# Designing a minibinder against a BTB/POZ domain-containing protein

Our target was a BTB/POZ domain-containing protein from Eurotiomycetidae.

Target sequence: MVRFMYEADYDGSGSNRGRISPMLFNARVYEVAEKYSILHLKERAKTKFKDAVRTCWDMDDFSPAIKEVYTNTPSIDRGLRDIISQTAFQNIESLLRKDDFQSVLVEYPGFSADVVRLQANSSHPPPANPQRTRCNNCGYNIY

Starting binder: SEEEKEMEKLEKEMEKIMEEMIKVFKERRKKKKESGEDNEDYIDEVLDFFEAFIAAFVEYEEARKNGKKEKMEDALKKMKKILAALKNR

Co-folded model of the target and the binder:
């Protein structure tokens, strides 16, 4: 079990207002919304996660966000995984210069496989009929 | 032990508060939809309450992992306040 909430470096809630990582927070909102089947909240969190990743992929919380997503969402749930792997693919040369990103590539093979798949597909049109199905009741053991 | 019993009581209280929050959210959406007042601004407002609630829940979970009972109680108090605020809307 990855201790994602134990990461001490981001500014949570400080005296003049904590700064919570938007990527990490919206990933958590997405995960809670899926657990309790709150569809509108899940979709809003996905949109906010996408916006945060788009603007902040080069920040220190990107690698923790990859760890969060690939630890706490099942591989069939493509909502956050597609967003973060596509962003990493689009910026791969810059990200490879970062030691923390290189470590994530080694430690999270589901993420690395997603990026490699995107690399292979980038010289061809996207596949027809990408399937993203929501689990009605994701009752698989979360832990 | 006594500490384990106290932690278990907090977990049960957290679960009850979470269940009530979900119940209120679903009932509020259903009631507004039936009255024809359900619009995107209202939906966003209710979701804002839920996001704030989740922020407090995340604080609770972090405190639980670190064994910090007092911080767990503080987070539960925040969750209760947000739930009460939603009920008054």
């Amino acid at each position: 079990m990855v201790r994602f909430m134990y990461e001490a470096d981001y500014d949570g809630s400080g005296s003049n207002r904590g700064r919570i990582s938007p990527m990490l927070f919206n990933a958590r909102v997405y995960e809670v919304a899926e657990k309790y089947s709150i569809l509108h909240l899940k979709e809003r969190a996905k949109t906010k996660f996408k916006d945060a990743v788009r603007t902040c992929w080069d920040m220190d919380d990107f690698s923790p966000a990859i760890k969060e997503v690939y630890t706490n969402t099942p591989s069939i749930d493509r909502g956050l995984r597609d967003i973060i792997s596509q962003t990493a693919f689009q910026n791969i040369e810059s990200l490879l210069r970062k030691d923390d990103f290189q470590s994530v590539l080694v430690e999270y093979p589901g993420f690395s496989a997603d990026v490699v798949r995107l690399q292979a597909n980038s010289s061809h049109p996207p596949p027809a009929n990408p399937q993203r199905t929501r689990c009605n009741n994701c009752g698989y053991n979360i832990y | 032990s006594e500490e384990e019993k106290e932690m278990e009581k907090l977990e049960k209280e957290m679960e009850k508060i979470m269940e009530e929050m979900i119940k209120v959210f679903k009932e509020r959406r259903k009631k507004k939809k039936e009255s024809g007042e359900d619009n995107e601004d209202y939906i966003d407002e209710v979701l804002d309450f839920f996001e704030a609630f989740i922020a407090a829940f995340v604080e609770y979970e972090e405190a639980r992992k670190n064994g910090k009972k007092e911080k767990m109680e503080d987070a539960l108090k925040k969750m209760k306040k947000i739930l009460a605020a939603l009920k008054n809307r």

Every structure and binding outcome here was computed, with no experimental measurement behind it.

## Step 1: A52R and A55Y

In the binder's second helix, Ala52 had no lasting target contact, while Ala55 rested on the target's Phe25. The predicted change in binding was a decrease. Tyr55 still met Phe25 and Arg52 found no partner, but the binder shifted and its Asp44 lost a salt bridge to target Arg44. That loss may explain the result, though neither substitution was isolated.

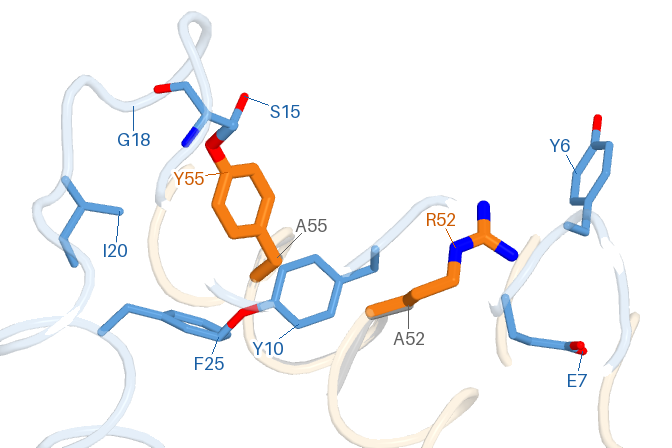
A55Y and A52R near target Tyr6, Gly18, Ile20 and Phe25, with old side chains gray, new ones orange and target residues blue. Dashes in these pictures mark polar contacts in a single prediction; the text goes by what most predictions agree on, which may be fewer bonds.

## Step 2: I22A, V58I and E59M

Ile22, in the binder's first helix, touched target Tyr36. In the second, Val58 touched target Arg28 and Glu59 had no steady partner. With these substitutions, the binder was predicted to bind better, and it became the incumbent. Ile58 now also reached target Phe25, Ala22 kept Tyr36, and Met59 stayed unengaged. Binder Lys26 gained a hydrogen bond to the Tyr36 backbone, perhaps because the smaller alanine let the helix settle differently.

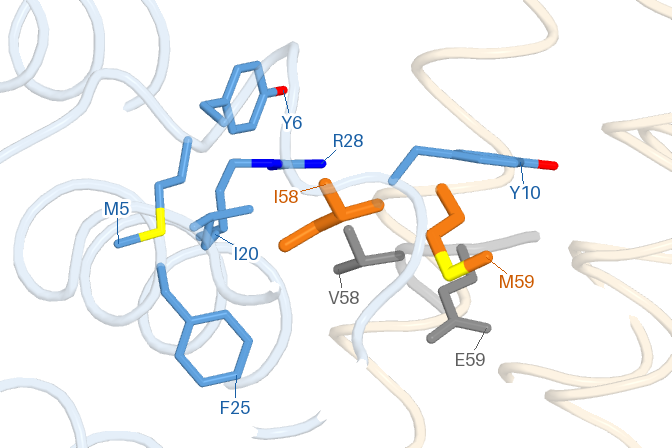
V58I and E59M near target Ile20, Phe25 and Arg28.

## Step 3: E19F and L47W

The binder's Glu19 grazed target Tyr36, and its Leu47 lay against target His40, Leu41 and Arg44. What we saw was much looser predicted binding. Phe19 gained nothing, and Trp47 traded His40 for target Lys48. The binder moved, losing its Lys26 hydrogen bond and Asp48 salt bridge, so tryptophan was probably too bulky here.

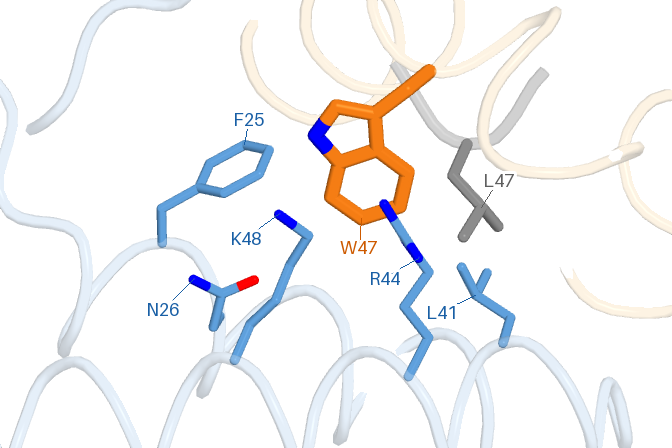
L47W beside target Leu41, Arg44 and Lys48.

## Step 4: I54M and E62I

Binder Ile54 sat on the target's Val29 and Val32, while Glu62 had no regular contact. The computed effect on binding was a decline. Yet Met54 added target Phe25 and Arg28, and Ile62 reached target Tyr6. Touching more of the target did not make a better design.

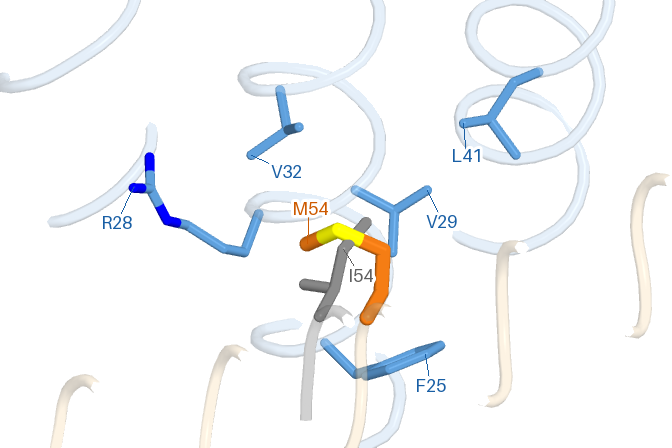
I54M among target Phe25, Arg28, Val29 and Val32.

## Step 5: E15K, I54M and E62Q

Binder Ile54, on the two target valines, changed again, this time alongside the unengaged Glu15 and Glu62. This binder was expected to bind far worse. Met54 added target Phe25, while Lys15 and Gln62 found nothing. Both methionine variants shifted the pose, suggesting that compact, branched isoleucine fitted better, although neither changed this position alone.

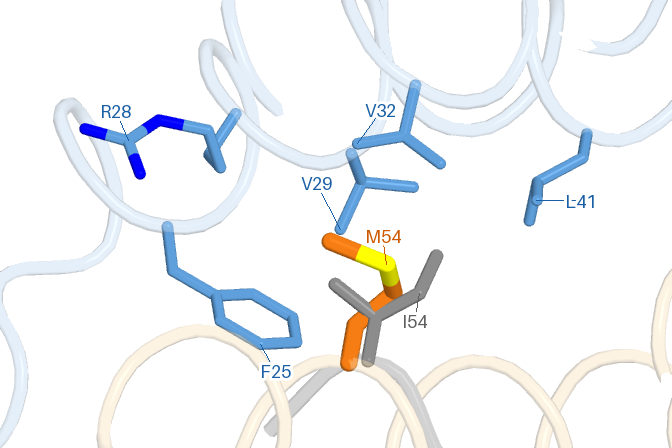
I54M with target Phe25, Val29 and Val32.

## Step 6: E61R

The binder's Glu61 formed a salt bridge with target Arg28. When its charge was reversed, we saw predicted binding loosen sharply. Arg61 put a positive charge next to Arg28, and the pose moved. This lone substitution most likely turned attraction into repulsion.

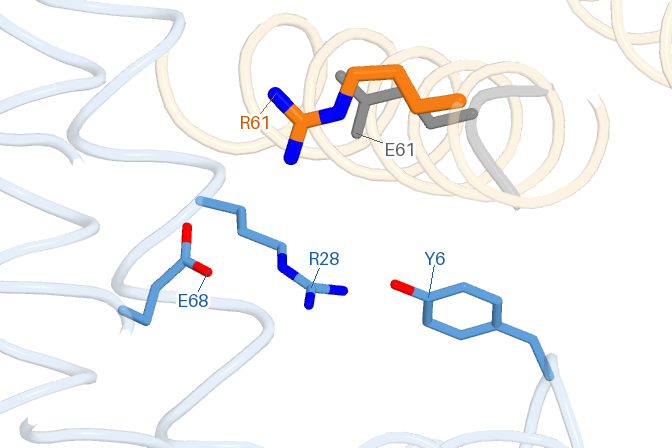
E61R beside target Arg28.

## Step 7: E51D, I58V and E61R

Binder Glu51 made salt bridges to target Arg44 and Lys48 and touched target Phe25. Ile58 leaned on Phe25 and Arg28, and Glu61 paired with Arg28. The prediction was a large decrease in binding. The complex could not be placed reliably, so we had no new contacts to read. E61R had already been costly alone, and the two shorter side chains may have added to the damage.

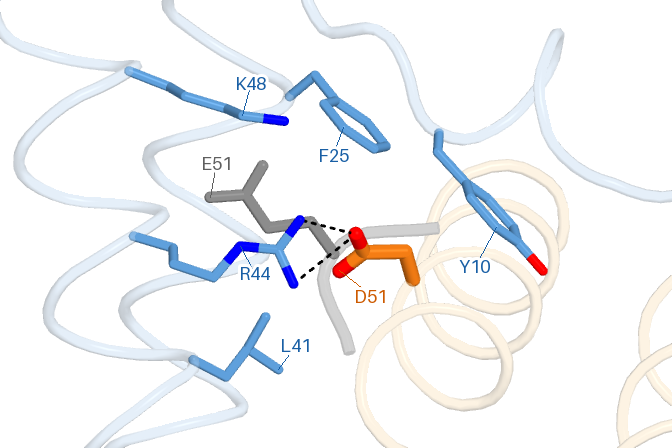
E51D near target Phe25, Arg44 and Lys48.

## Step 8: A22S and E51S

Binder Ala22 touched target Tyr36, and Glu51 bridged target Arg44 and Lys48. With serine at both positions, the binder was predicted to bind much worse. Again, no trustworthy arrangement emerged. Serine has neither glutamate's charge nor its reach, which made position 51 the likelier cause.

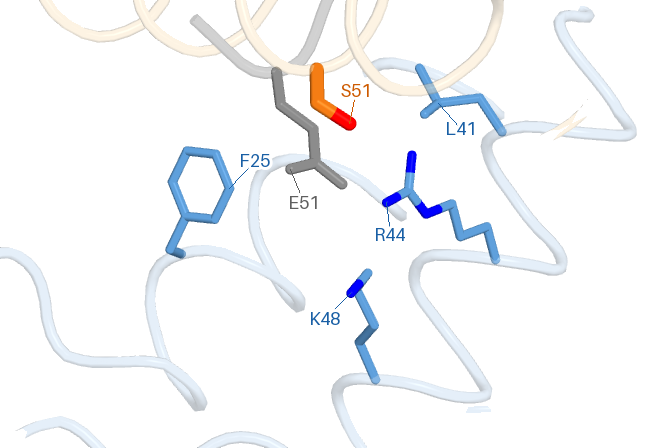
E51S near target Leu41, Arg44 and Lys48.

## Step 9: D74Q

Asp74, in the binder's third helix, made no sustained contact with the target. Here we saw predicted binding hold about steady. Gln74 was equally uninvolved, and although binder Lys26 picked up target Ser37, the incumbent stayed.

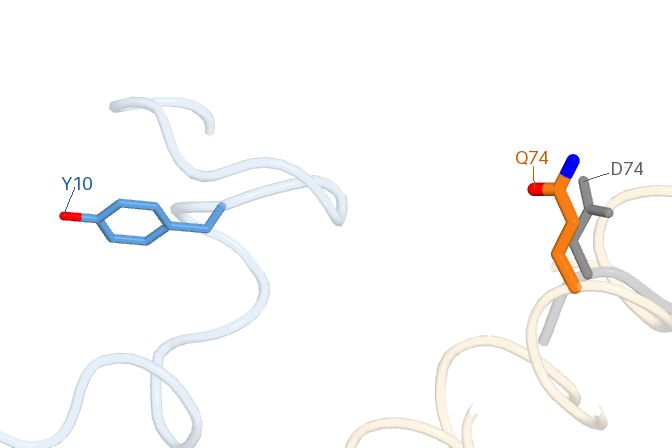
D74Q with target Tyr10.

## Step 10: E19I, L47F and E51F

Binder Glu19 brushed target Tyr36, Leu47 covered target His40, Leu41 and Arg44, and Glu51 held its salt bridges. The modelled change in binding was a steep drop. Ile19 left Tyr36, Phe47 kept leucine's partners, and Phe51 spread from target Phe25 and Val29 to Lys48. But the salt bridges from binder positions 51 and 48 were gone, and hydrophobic contact apparently could not replace them.

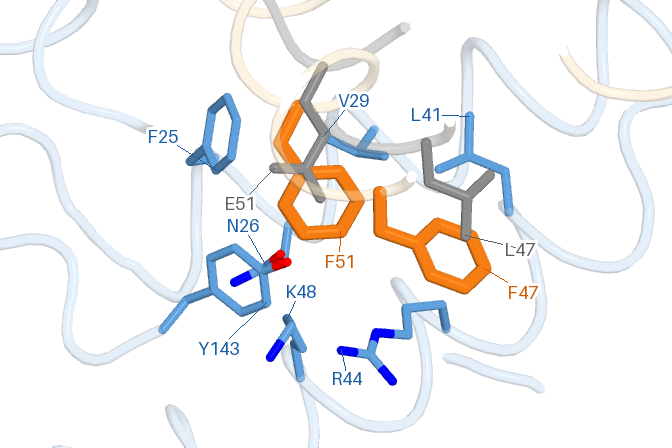
E51F and L47F among target Phe25, Val29, Leu41, Arg44 and Lys48.

## Step 11: I43L

Ile43, in the binder's second helix, had no stable partner on the target. With leucine there, the binder was expected to bind better, and we carried it forward. Leu43 settled against target His40 as the pose adjusted. Leucine branches farther from the backbone than isoleucine, which plausibly brought its methyl groups within reach of the ring.

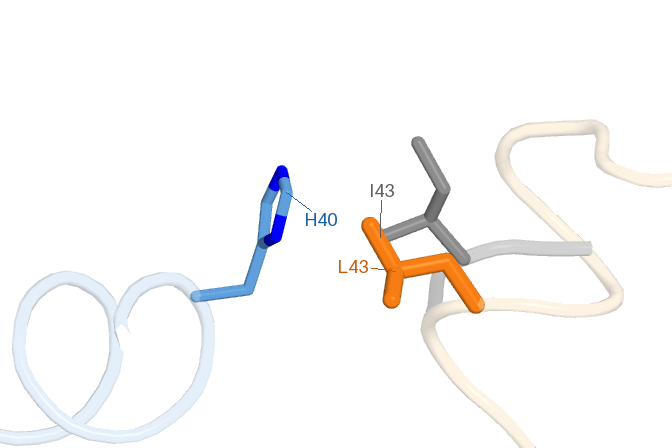
I43L beside target His40.

## Step 12: D44N and A55Y

Binder Asp44 had a salt bridge to target Arg44, and Ala55 touched target Met5 and Phe25. What we saw was tighter predicted binding, giving us a new incumbent. Asn44 held Arg44 through a hydrogen bond. Tyr55 lay against target Ile20 and Phe25 and hydrogen-bonded to the backbone of target Gly18, a natural use for a ring with a polar tip. The same tyrosine had reached neither Gly18 nor Ile20 in step 1, so its value probably depended on its surroundings.

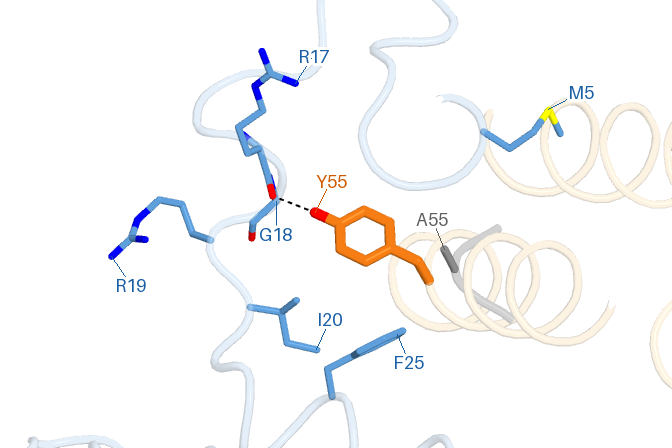
A55Y with target Gly18, Ile20 and Phe25.

## Step 13: E19A, D74A and A75N

Binder Glu19 skimmed target Tyr36, while Asp74 and Ala75 had no steady contacts. The predicted effect was a decrease in binding. Ala19 still skimmed Tyr36 and the others stayed unengaged, so the contacts offered no explanation.

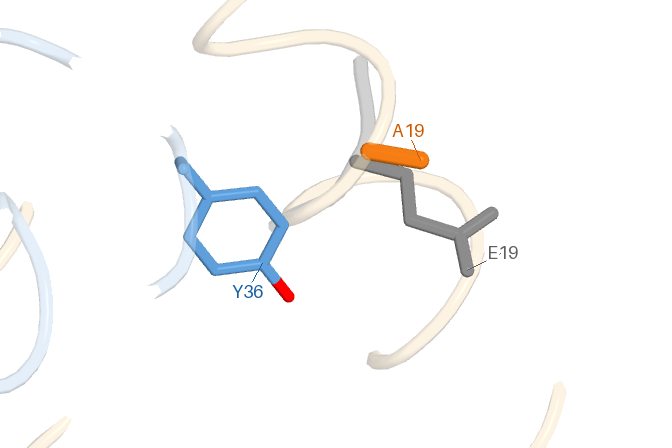
E19A near target Tyr36.

## Step 14: A52I

The binder's Ala52 by now rested on target Tyr6. With isoleucine in its place, the binder was predicted to bind about equally well. Ile52 touched target Val2, Phe4 and Met5 instead, apparently an even exchange, and we kept the incumbent.

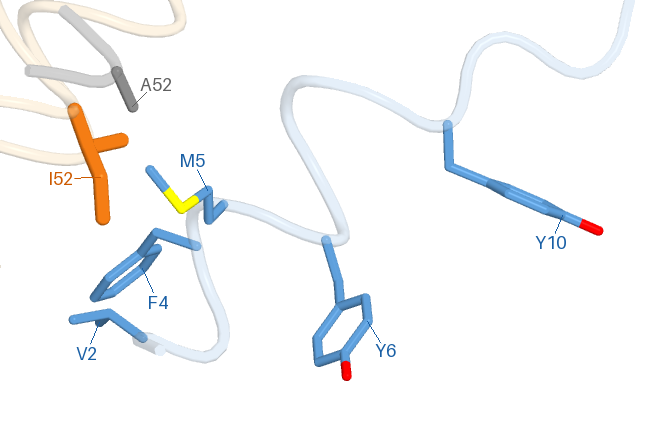
A52I near target Val2, Phe4, Met5 and Tyr6.

## Step 15: F57M, K68D and K78E

Binder Phe57 made only glancing contact with target Arg28, and neither Lys68, in a loop, nor Lys78, in the third helix, had a partner. We saw far looser binding in the prediction. Met57 reached target Val32, and the new acids touched nothing steadily. The binder shifted, gaining some contacts along its second helix but losing first-helix contacts with target Tyr36 and Ile38. Perhaps Phe57 had supported the binder's own fold, though the charge reversals could also have mattered.

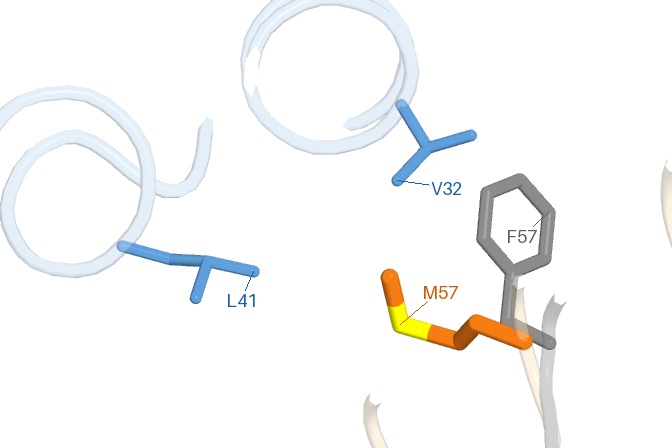
F57M near target Val32 and Leu41.

## Step 16: V46L, E62Q and K71G

None of the binder's Val46, Glu62 and Lys71 engaged the target consistently. The computed change in binding was essentially none. Only Gln62 gained anything, a faint touch on target Tyr10, and the incumbent remained.

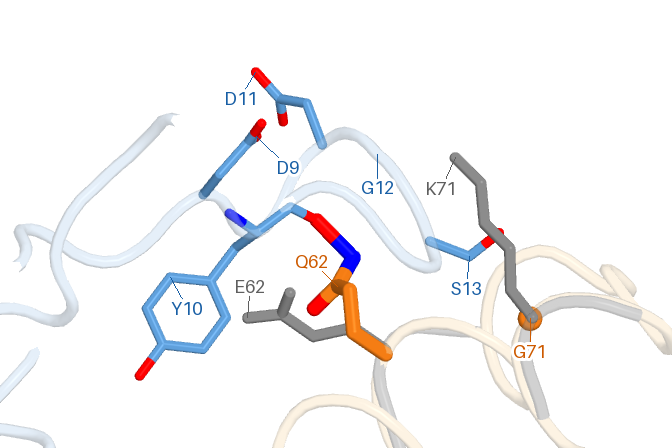
E62Q and K71G near the target stretch from Asp9 to Ser13.

## Step 17: E19A and S35R

In the binder's first helix, Glu19 lightly met target Tyr36 and Ser35 had no lasting contact. With both replaced, the binder was expected to bind worse. The contacts were unchanged and did not say why. E19A had now appeared in two setbacks, though never alone.

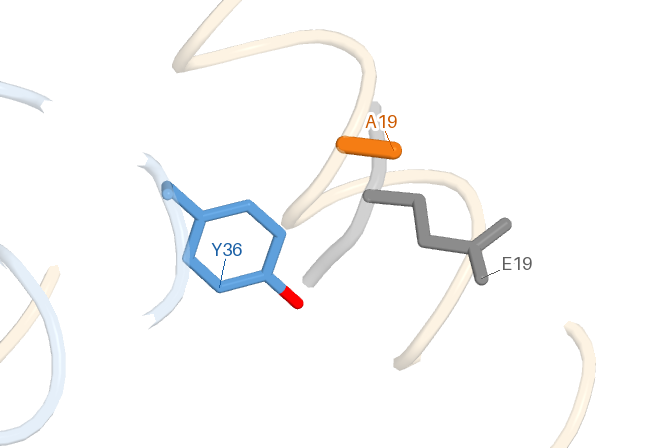
E19A beside target Tyr36.

## Step 18: D38L and A75N

Neither Asp38, in a binder loop, nor Ala75, in its third helix, held on to the target. What we saw was looser predicted binding. The new residues also stayed unengaged, and small gains elsewhere, including binder Lys78 on target Tyr10, left the decline unexplained. Asparagine favors helices less than alanine does, which might have contributed here and in step 13.

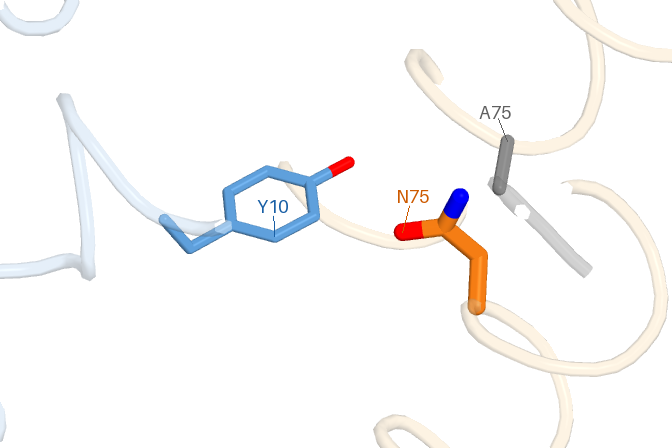
A75N with target Tyr10.

## Step 19: M14A, F50M and R89Q

Binder Phe50 lay on target Ile38 and Leu41, while Met14 and the terminal Arg89 had no steady target contact. The predicted change in binding was downward. Met50 kept both partners, but the pose moved and binder Asn44 lost its hydrogen bond to target Arg44. The rigid ring may have seated the helix better, although the other substitutions could share responsibility.

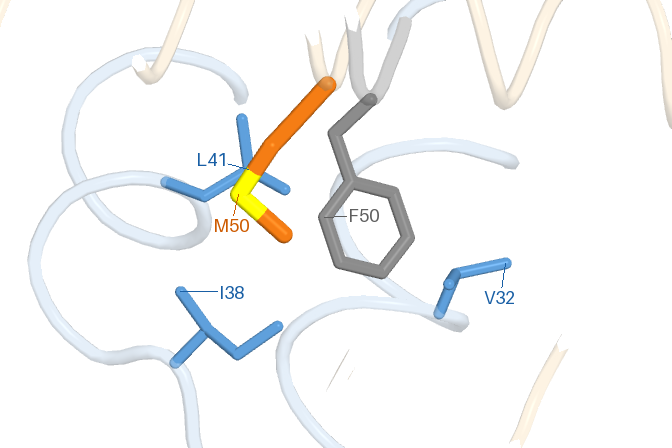
F50M near target Val32, Ile38 and Leu41.

## What this target wants

The best design came from step 12 and carried I22A, I43L, D44N, A55Y, V58I and E59M. It had a confidently modelled interface and was predicted to bind far better than the start.

Final binder: SEEEKEMEKLEKEMEKIMEEMAKVFKERRKKKKESGEDNEDYLNEVLDFFEAFIYAFIMYEEARKNGKKEKMEDALKKMKKILAALKNR

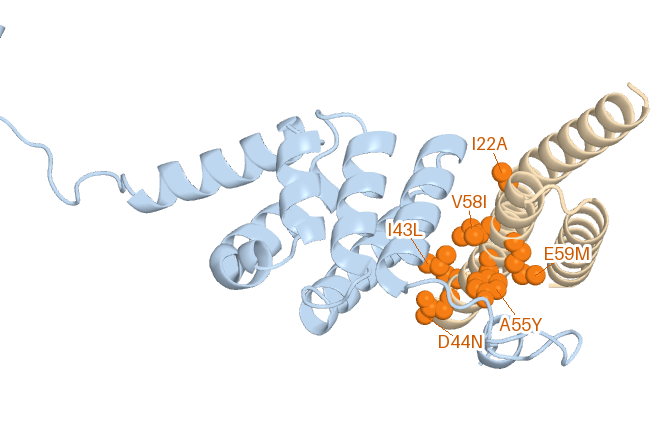
The final complex, with the target pale blue, the binder pale orange and the substituted side chains as orange spheres.

The predictions favored a second helix that met the target's positive charges with acids: binder Glu61 against Arg28, Glu51 against Arg44 and Lys48, and Asp48 against Arg44. Neutral asparagine sufficed at binder position 44.

Among those charges, they favored well-fitted hydrophobic side chains. Binder Leu43 and Leu47 covered target His40, Phe50 met target Ile38 and Leu41, and Ile54 sat on target Val29 and Val32. Binder Tyr55 and Ile58 shared target Ile20 and Phe25, with the tyrosine also bonding to the Gly18 backbone. In the binder's first helix, Met18, a small Ala22, Phe25, Lys26 and Arg29 held the target stretch from Tyr36 to His40.

The clearest thing to avoid was a positive charge at binder position 61. The predictions also went against replacing Glu51, aromatic rings at 47, and methionine at 50, 54 or 57, although all of these came with other substitutions. Extra contacts did not pay when salt bridges or the first helix's grip were lost.